# Antibody design against the molybdopterin synthase catalytic subunit

A loop tyrosine, lying near a helical methionine, marks this site on the molybdopterin synthase catalytic subunit from Pseudomonadota. All structures and binding changes described here come from computation, not from experiment.

Target: MLTRIEVQEEDFSVAKEYELLSANSDSGAVVTFSGLVRNTPDGQLKGLELEHYPGMTEKALNAIVKEASQRWPLQGVTVIHRVGYLPVNEQIVFVGVASGHRQQAFDAASFIMDYLKTQAPFWKKEYTQSGEQWVEAKTSDQQAADQWRNSDTSSQE

Starting antibody Fv: VH: QVQLQESGPGLVKPSETLSLTCTVSGGSISDHFRTWIRQPPGKGLEWIGYIFLFGYSDYNPSLKSRVTISVDTSKSQFSLKLSSVTAADTAVYYCATSKLLDSGPGIHMDVWGHGTTVTVSS VL: DIQMTQSPSSVSASVGDRVTITCRASQGIRRRLAWYQQKPGKAPKLLIYAASNLQSGVPSRFSGSGSGTDFTLTISSLQPEDFATYYCQQAGKLPFTFGQGTKVEIK

Backbone model:
């Protein structure tokens, strides 16, 4: 299985990453997700600063991708997450999944993102017109991750 | 509220394996770092290691060759095994947990067990 | 390993006093520092995380400050229940390391 996991300051090309994922003739589906720096509803956001824990963060991402590849038959997974200061509209994160069938790709991409948002050592600080503040995890993100932890074969009825 | 309780033998002979269990009650910690820390008599705290999501772990390099941390999710427990113990391994052993904080960087132990004293002696 | 050095090693103080404890890291750790209180025979209790964030249920007389290598825990008005040993812990680099402790004693 193609596996690319990068934590980097530099931007990346979604087009190039898609080409790598779609190159395997056994893949019937590619699902991609792109996370961007979105302005706040009041228009006050200047950008985000993202920190990670070098070594530990990469290990966490590898463990998440390995778990996804054990749950679904995947041909490729790419996770790229940026760190450092990112102005509004910059790319933050890319998750790409290639599989034989579309539902596998959707499920794996969702699984990876749900765990990444809550369980990988990343911290976000918002810089606004009025100041700066570290961002807490949202309740909906934790609920999404919890659902994957509770889902197993015992509840297939 | 999550609560932690250590259990295991209070006396271990030199060269044997120290084995401790942390029992979790009052909530799930599947998304938490599950950590062991020890404190020798009259001394400060020493981080032993953690186990986290999907079983990945890191250990203090000073102990890495002798330590294993593992999880039994069916019993809501995690455990410490420390092999080839000596008198230097005599300490109070604590289990602790931490959840990643989005509001500020760092990994800290916000829930602690009560501690269990382990003496390594003939 | 990052060495954490606390000062003073002990302080003798009266109820109502302002107590300041410092912690110095041998390398920069940004704001990745926690403070713990430990009473005799008890487990450590988290007071402050991320250098300055007050843990839920901790009295507001406790505050933390600093970044980089130099950090401070302040008790603005010492109470009888605050006589304990205090530890800083860095989380900037594995292995996590603790300061040697500062004992706050009744005068």
């Amino acid at each position: 299985m193609l596996t690319r996991i990068e934590v980097q300051e530099e931007d990346f090309s979604v087009a190039k990453e898609y080409e790598l994922l779609s190159a395997n003739s056994d893949s019937g589906a590619v699902v991609t997700f792109s996370g961007l720096v979105r302005n706040t509803p009041d228009g006050q956001l200047k950008g985000l600063e993202l920190e990670h824990y070098p070594g530990m963060t990469e290990k966490a991402l590898n463990a998440i991708v390995k778990e996804a590849s054990q749950r679904w038959p995947l041909q490729g997974v790419t996770v790229i997450h940026r760190v450092g200061y990112l102005p509004v509209n910059e790319q933050i994160v890319f998750v790409g999944v290639a599989s034989g069938h579309r539902q596998q790709a959707f499920d794996a991409a969702s699984f990876i993102m749900d765990y990444l948002k809550t369980q990988a050592p990343f911290w976000k600080k918002e810089y606004t017109q009025s100041g700066e503040q570290w961002v807490e995890a949202k309740t909906s993100d934790q609920q999404a991750a919890d659902q994957w932890r509770n889902s197993d074969t015992s509840s297939q009825e | 509220q999550v609560q932690l309780q250590e259990s295991g033998p209070g006396l271990v002979k030199p060269s044997e394996t120290l084995s401790l269990t942390c029992t979790v009650s009052g909530g799930s910690i599947s998304d938490h770092f599950r950590t062991w820390i020890r404190q020798p008599p009259g001394k400060g705290l020493e981080w032993i290691g953690y186990i986290f999501l999907f079983g990945y772990s890191d250990y203090n390099p000073s102990l890495k060759s002798r330590v294993t941390i593992s999880v039994d999710t069916s019993k809501s427990q995690f455990s410490l095994k420390l092999s080839s113990v000596t008198a230097a391994d005599t300490a109070v052993y604590y289990c602790a947990t931490s959840k990643l904080l989005d509001s500020g960087p760092g990994i800290h132990m916000d829930v602690w067990g009560h501690g269990t004293t382990v003496t390594v002696s003939s | 390993d990052i060495q954490m050095t606390q000062s003073p090693s002990s302080v003798s103080a009266s109820v109502g006093d302002r107590v300041t404890i410092t912690c110095r890291a041998s390398q920069g750790i940004r704001r990745r520092l926690a403070w713990y209180q430990q009473k005799p025979g008890k487990a450590p209790k988290l007071l402050i995380y991320a250098a300055s964030n007050l843990q839920s249920g901790v009295p507001s007389r406790f505050s933390g400050s600093g970044s980089g290598t130099d950090f401070t825990l302040t008790i603005s008005s010492l109470q009888p229940e605050d006589f304990a040993t205090y530890y800083c812990q860095q989380a900037g680099k594995l292995p996590f390391t603790f300061g040697q402790g500062t004992k706050v004693e009744i005068k």

HC and LC mark the antibody's heavy and light chains, each numbered sequentially, and unprefixed residues belong to the target. Every mutant is built on, and compared with, the best design so far.

## 1. HC I107L

First is HC I107L, in CDR-H3. Predicted call: no real change in binding. Isoleucine touches Tyr53 and Met56, whereas leucine keeps only Met56. A new backbone hydrogen bond from LC Ala91 to Tyr53 may offset the losses, which include one from LC Leu94. Isoleucine stays.

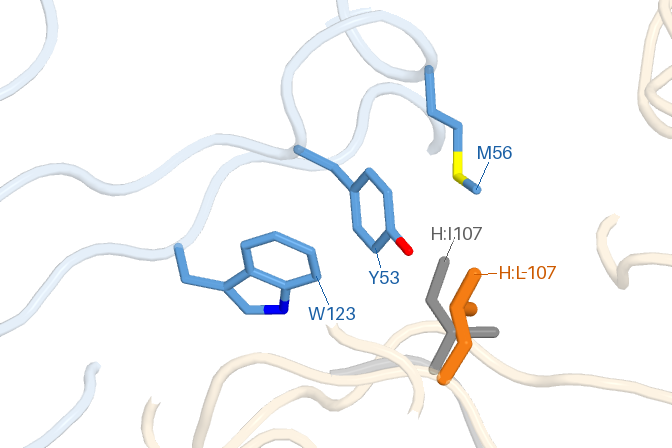
HC I107L beside Tyr53, Met56 and Trp123, with the old side chain gray, the new one orange and target residues blue. Each close-up shows one of several predicted models, with close polar atoms joined by dashes; the discussion ignores those that don't recur across predictions.

## 2. HC P105Y + HC G106R + LC F96V

Here HC P105Y + HC G106R + LC F96V is examined. Predicted binding is diminished. HC Pro105 nestles against Glu51, Trp123 and Trp134, but tyrosine retains only Trp123. In CDR-L3, the smaller valine gives up the phenylalanine's contact with Tyr53. HC position 106 only grazes Trp123 either way.

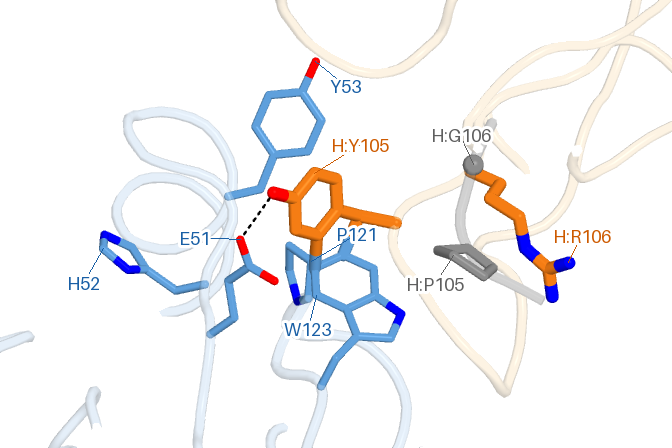
HC P105Y + HC G106R near Glu51, Tyr53 and Trp123, with the old binder overlaid on the new pose.

## 3. HC Y56A

HC Y56A, in CDR-H2, is a predicted gain for binding and is carried forward. Alanine gives up the tyrosine's contact with Ala63 but still touches Lys59, against which HC Asp58 now also rests. Removing the ring may let the loop settle better against this helix.

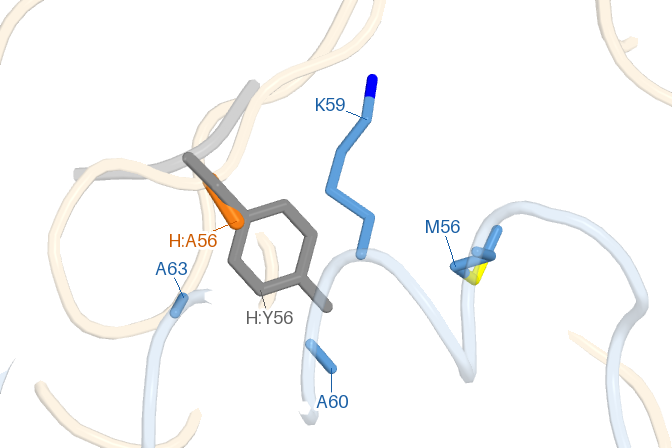
HC Y56A with Lys59, Ala60 and Ala63.

## 4. LC L94F

Next comes LC L94F, in CDR-L3. Predicted call: reduced binding. Leucine touches Met56 and its backbone hydrogen-bonds to Tyr53, while phenylalanine holds neither. CDR-H2 also loses contacts with Lys59, including the HC Asp58 salt bridge, suggesting that the bulkier ring shifts the pose.

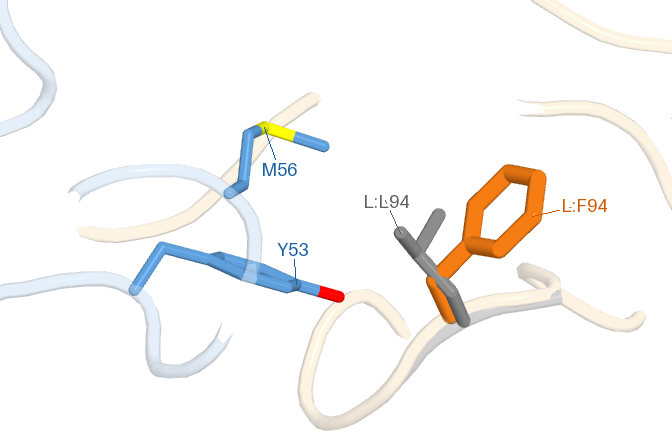
LC L94F with Tyr53 and Met56.

## 5. HC D31N + HC L101R + HC G104L

Here HC D31N + HC L101R + HC G104L is examined. Predicted binding is enhanced, and all three mutations are kept. In CDR-H3, HC Arg101 trades the leucine's backbone bond to Trp123 for hydrogen bonds to the backbone of Leu116, Lys117 and Phe122. Carbonyls at a helix end typically welcome such a positive donor. HC Leu104 bonds to Trp123 through its backbone and covers Trp134, both of which glycine only brushes. HC position 31, in CDR-H1, stays peripheral. The credit cannot be divided.

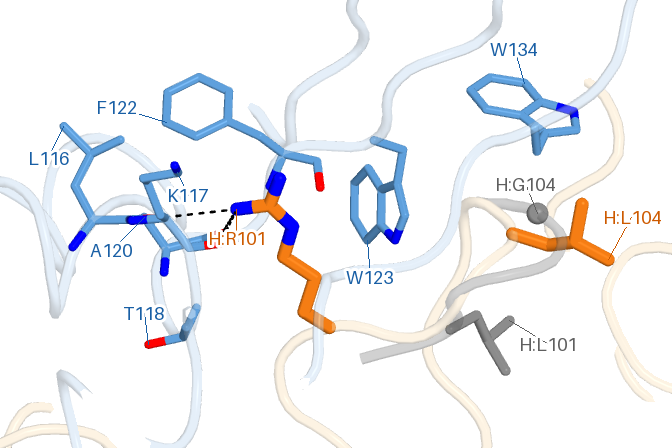
HC L101R + HC G104L near Leu116, Lys117, Phe122 and Trp134, with the old binder overlaid on the new pose.

## 6. HC Y50F + HC G106H + LC G92Q

HC Y50F + HC G106H + LC G92Q is a predicted loss for binding. HC position 50, in CDR-H2, still touches Met56, and HC position 106 still skims Trp123. LC Gln92 gains a backbone bond to Tyr53 as LC Leu94 loses one. These contacts do not explain the decline.

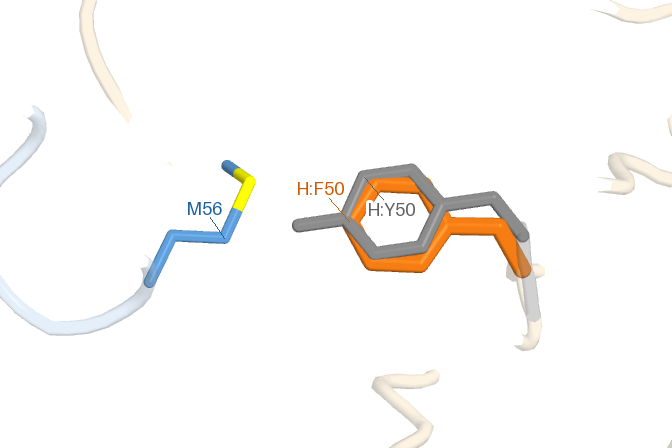
HC Y50F beside Met56.

## 7. HC F52M + LC R30K + LC F96Y

This mutant carries HC F52M + LC R30K + LC F96Y. Predicted call: binding is about the same, so none is adopted. In CDR-H2, methionine keeps Ala60 and exchanges Lys59 for Met56 and Pro121. In CDR-L1, lysine preserves the salt bridge to Glu51, suggesting either positive side chain serves. LC Tyr96 keeps Tyr53 but loses Met56.

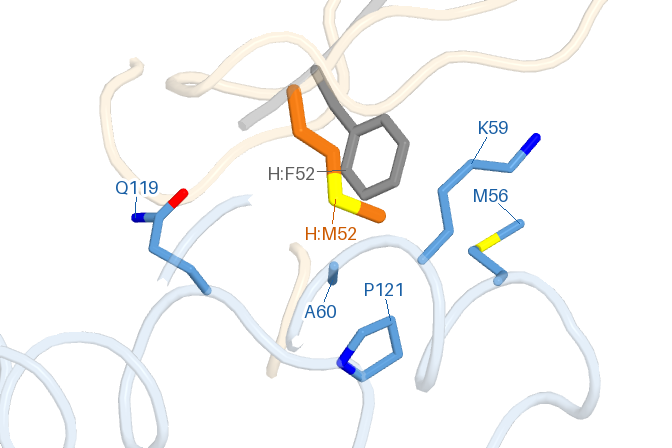
HC F52M with Met56, Lys59, Ala60 and Pro121.

## 8. HC R101L + HC S103D + LC L94I

Here HC R101L + HC S103D + LC L94I is examined. Predicted binding is sharply diminished. HC Leu101 touches only Thr118, and its side chain cannot replace the arginine's hydrogen bonds. HC Asp103 loses the serine's contact with Glu136, plausibly through charge repulsion. LC Ile94 keeps Met56 but drops the backbone bond to Tyr53.

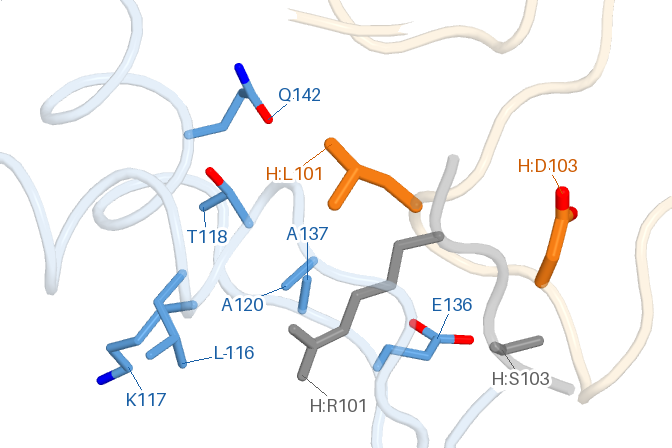
HC R101L + HC S103D near Lys117, Thr118 and Glu136.

## 9. HC F52L + HC S57T + HC S103G

HC F52L + HC S57T + HC S103G is a predicted gain and becomes the best design so far. HC Leu52 keeps Ala60 but releases Lys59, HC Thr57 preserves the backbone bond to Lys59, and HC Gly103 retreats from Glu136. CDR-H1 gains bonds from HC Ser30 to Gln119 and Gln142. Similar gains accompany the neutral mutant 7, so the cause remains unclear.

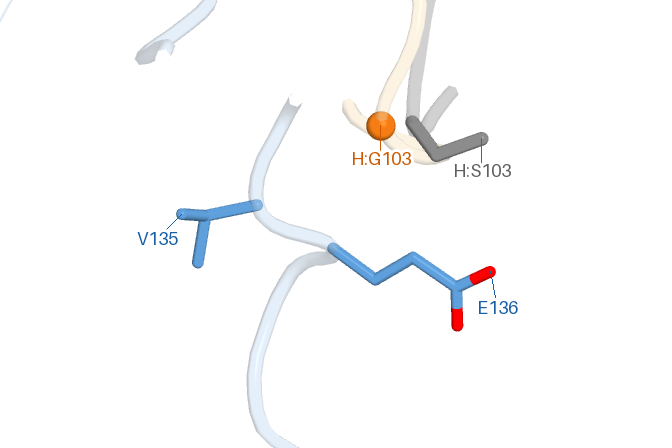
HC S103G beside Val135 and Glu136.

## 10. HC N31D + HC R101L + HC G106I

Next is HC N31D + HC R101L + HC G106I. Predicted call: weaker binding. HC Asp31 still touches Gln142 but loses the asparagine's hydrogen bond. HC Leu101 again reaches only Thr118, forfeiting the arginine's bonds to the target backbone, a likely contributor. HC Ile106 remains marginal.

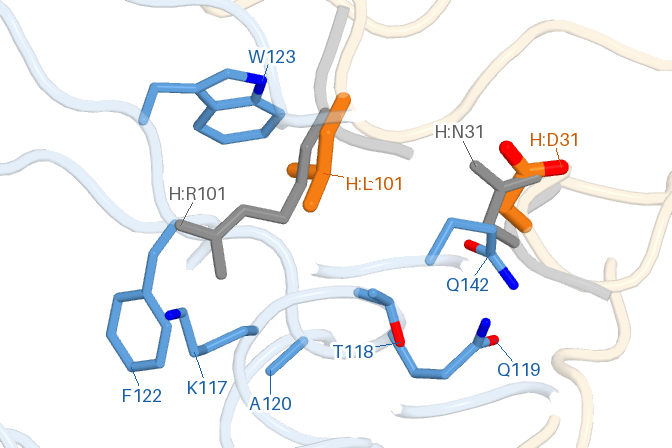
HC R101L + HC N31D near Thr118, Phe122 and Gln142.

## 11. HC L100D + HC G106S + LC G92L

Here HC L100D + HC G106S + LC G92L is examined. Predicted binding falls steeply. HC Leu100 lies against Gln119 and Pro121, whereas aspartate finds no stable partner, and neighboring HC Arg101 loses its bonds to Leu116 and Phe122. A charge probably fits poorly in this packing role. The other two positions keep their contacts.

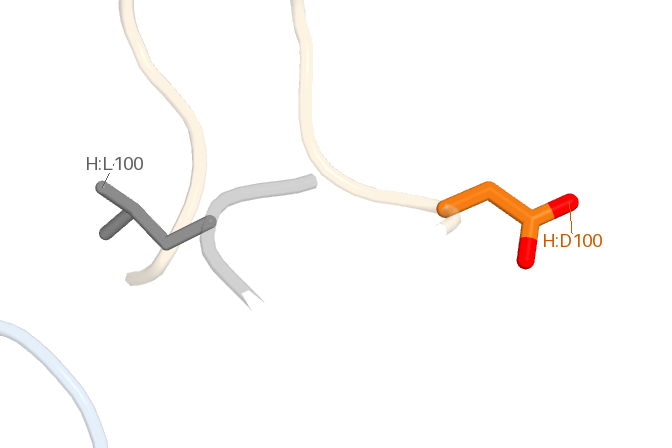
HC L100D, with the old binder overlaid on the new pose and no target residue near enough to draw.

## 12. HC D58S

HC D58S, in CDR-H2, is a predicted loss for binding. Aspartate rests against Lys59 and forms a salt bridge with it, while serine offers only a hydrogen bond. LC Gly92 also loses its bond to Tyr53. This lone mutation suggests that Lys59 prefers a negative partner.

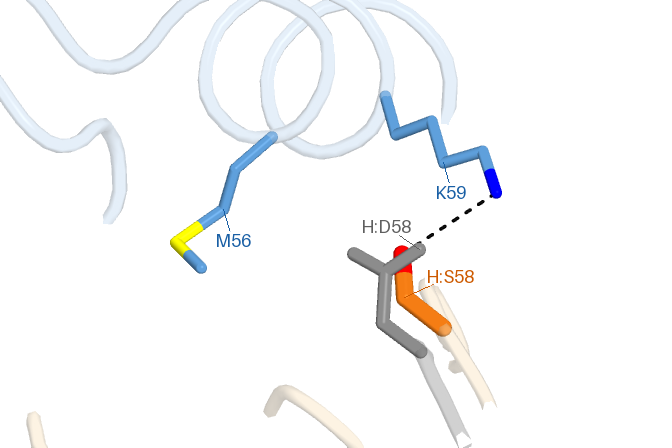
HC D58S with Met56 and Lys59.

## 13. HC R101K + HC L104G + LC F96W

This mutant carries HC R101K + HC L104G + LC F96W. Predicted call: little change, so none is kept. Lysine still hydrogen-bonds to the target backbone, now at Ala120 and Phe122. HC Gly104 keeps the Trp123 bond but uncovers Trp134. LC Trp96 hydrogen-bonds to Tyr53 and touches Met56, possibly compensating.

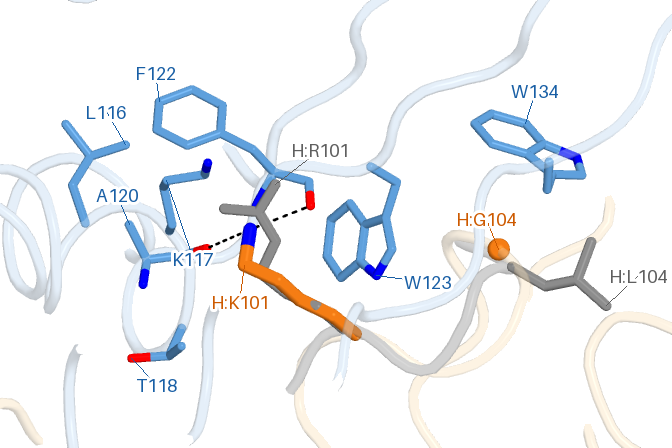
HC R101K + HC L104G near Ala120, Phe122, Trp123 and Trp134.

## 14. HC S30T + HC F54H + LC A91P

Here HC S30T + HC F54H + LC A91P is examined. Predicted binding is greatly diminished. HC Phe54, in CDR-H2, fills a largely hydrophobic patch formed by Ala63, Ile64, Glu67, Phe111 and Tyr115. The more polar histidine only touches Tyr115 and hydrogen-bonds to Glu67. HC Thr30 trades bonds to Gln119 and Gln142 for contact with Arg149. LC Pro91, lacking a backbone NH, loses the bond to Tyr53. Any of these could contribute.

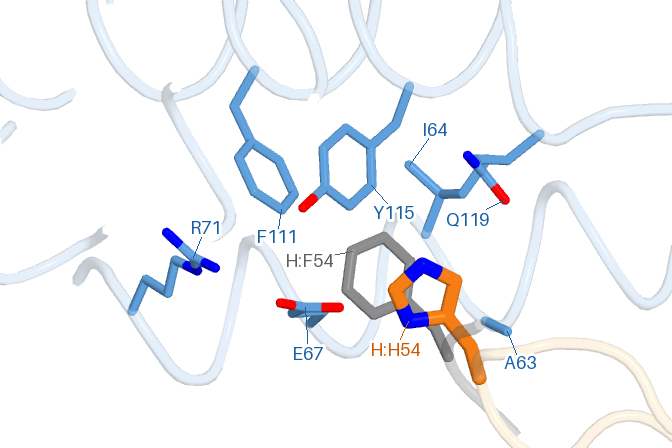
HC F54H with Ala63, Ile64, Glu67, Phe111 and Tyr115.

## 15. HC L100I + HC R101K + HC L104M

HC L100I + HC R101K + HC L104M is predicted to be binding-neutral and is not adopted. Isoleucine keeps Gln119 and Pro121, methionine keeps Trp123 and Trp134, and lysine again bonds to the backbone of Ala120 and Phe122. CDR-H3 appears to tolerate these like-for-like exchanges.

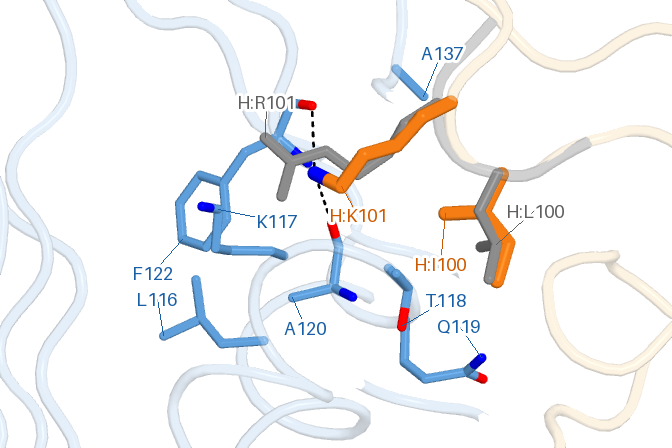
HC R101K + HC L100I near Gln119, Ala120 and Phe122.

## 16. HC N31Q + HC R101D + HC D102E

Next comes HC N31Q + HC R101D + HC D102E. Predicted call: much weaker binding. HC Asp101 touches only Ala137, and its carboxylate is a poor match for the backbone carbonyls that suit arginine. HC Gln31 loses the hydrogen bond to Gln142, while HC position 102 stays at the fringe of Glu136.

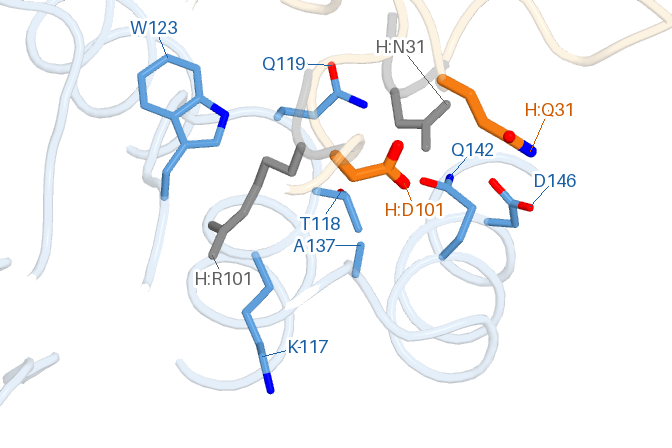
HC R101D + HC N31Q near Lys117, Ala137 and Gln142.

## 17. HC S30R + HC Y50F + HC G103Y

Here HC S30R + HC Y50F + HC G103Y is examined. Predicted binding is diminished. HC Arg30 gains a bond to Tyr115 but loses Gln142 and brings its positive charge close to Arg149. HC Phe50 keeps Met56, and HC Tyr103 adds contact with Trp134 and Glu136. Repulsion, and the loss of the HC Asp58 salt bridge to Lys59, may outweigh the gains.

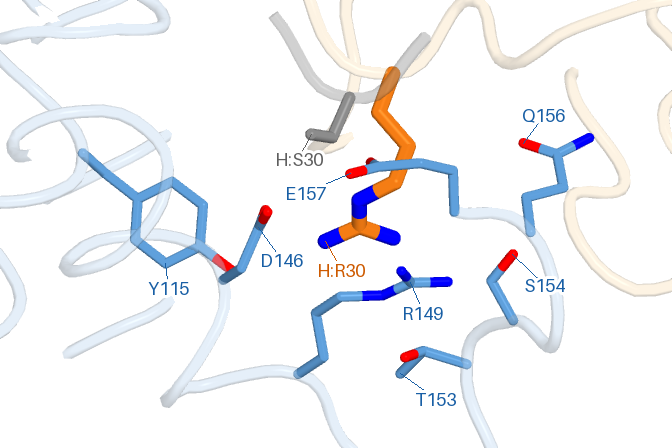
HC S30R with Tyr115, Asp146 and Arg149.

## The best design

Mutant 9 is best overall, with a confidently modeled interface and far better predicted binding than the start. It carries HC D31N + F52L + Y56A + S57T + L101R + S103G + G104L, with LC unchanged.

Final sequence: VH: QVQLQESGPGLVKPSETLSLTCTVSGGSISNHFRTWIRQPPGKGLEWIGYILLFGATDYNPSLKSRVTISVDTSKSQFSLKLSSVTAADTAVYYCATSKLRDGLPGIHMDVWGHGTTVTVSS VL: DIQMTQSPSSVSASVGDRVTITCRASQGIRRRLAWYQQKPGKAPKLLIYAASNLQSGVPSRFSGSGSGTDFTLTISSLQPEDFATYYCQQAGKLPFTFGQGTKVEIK

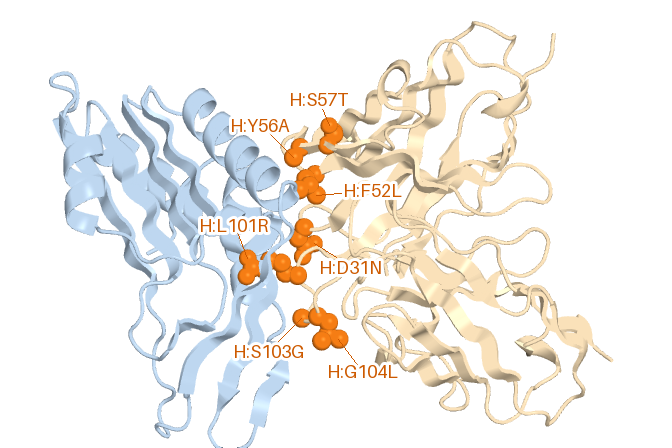
The final complex, with the target pale blue, the binder pale orange and side chains that differ from the start as orange spheres.

## What this target wants

The predictions favor a long, positive hydrogen-bond donor, arginine or lysine, at HC 101, facing the backbone from Leu116 to Phe122. They favor hydrophobic packing from HC Phe54 near Phe111 and Tyr115, leucine or isoleucine at HC 100 against Pro121, and HC Pro105 against Trp123 and Trp134. Most of these preferences are inferred from combined mutations.

Single mutations support a small residue at HC 56, aspartate at HC 58 opposite Lys59, and leucine over phenylalanine at LC 94. The favored models also keep CDR-L3 backbone bonds to Tyr53, positive residues at LC 30 and 32 opposite Glu51, and HC Ser30 and HC Asn31 bonded to Gln142.

The predictions disfavor mutants with aspartate at HC 100, 101 or 103, leucine at HC 101, histidine at HC 54, arginine at HC 30 or proline at LC 91. Every mutant replacing HC Gly106 or HC Tyr50 also fares worse, though neither position is tested alone.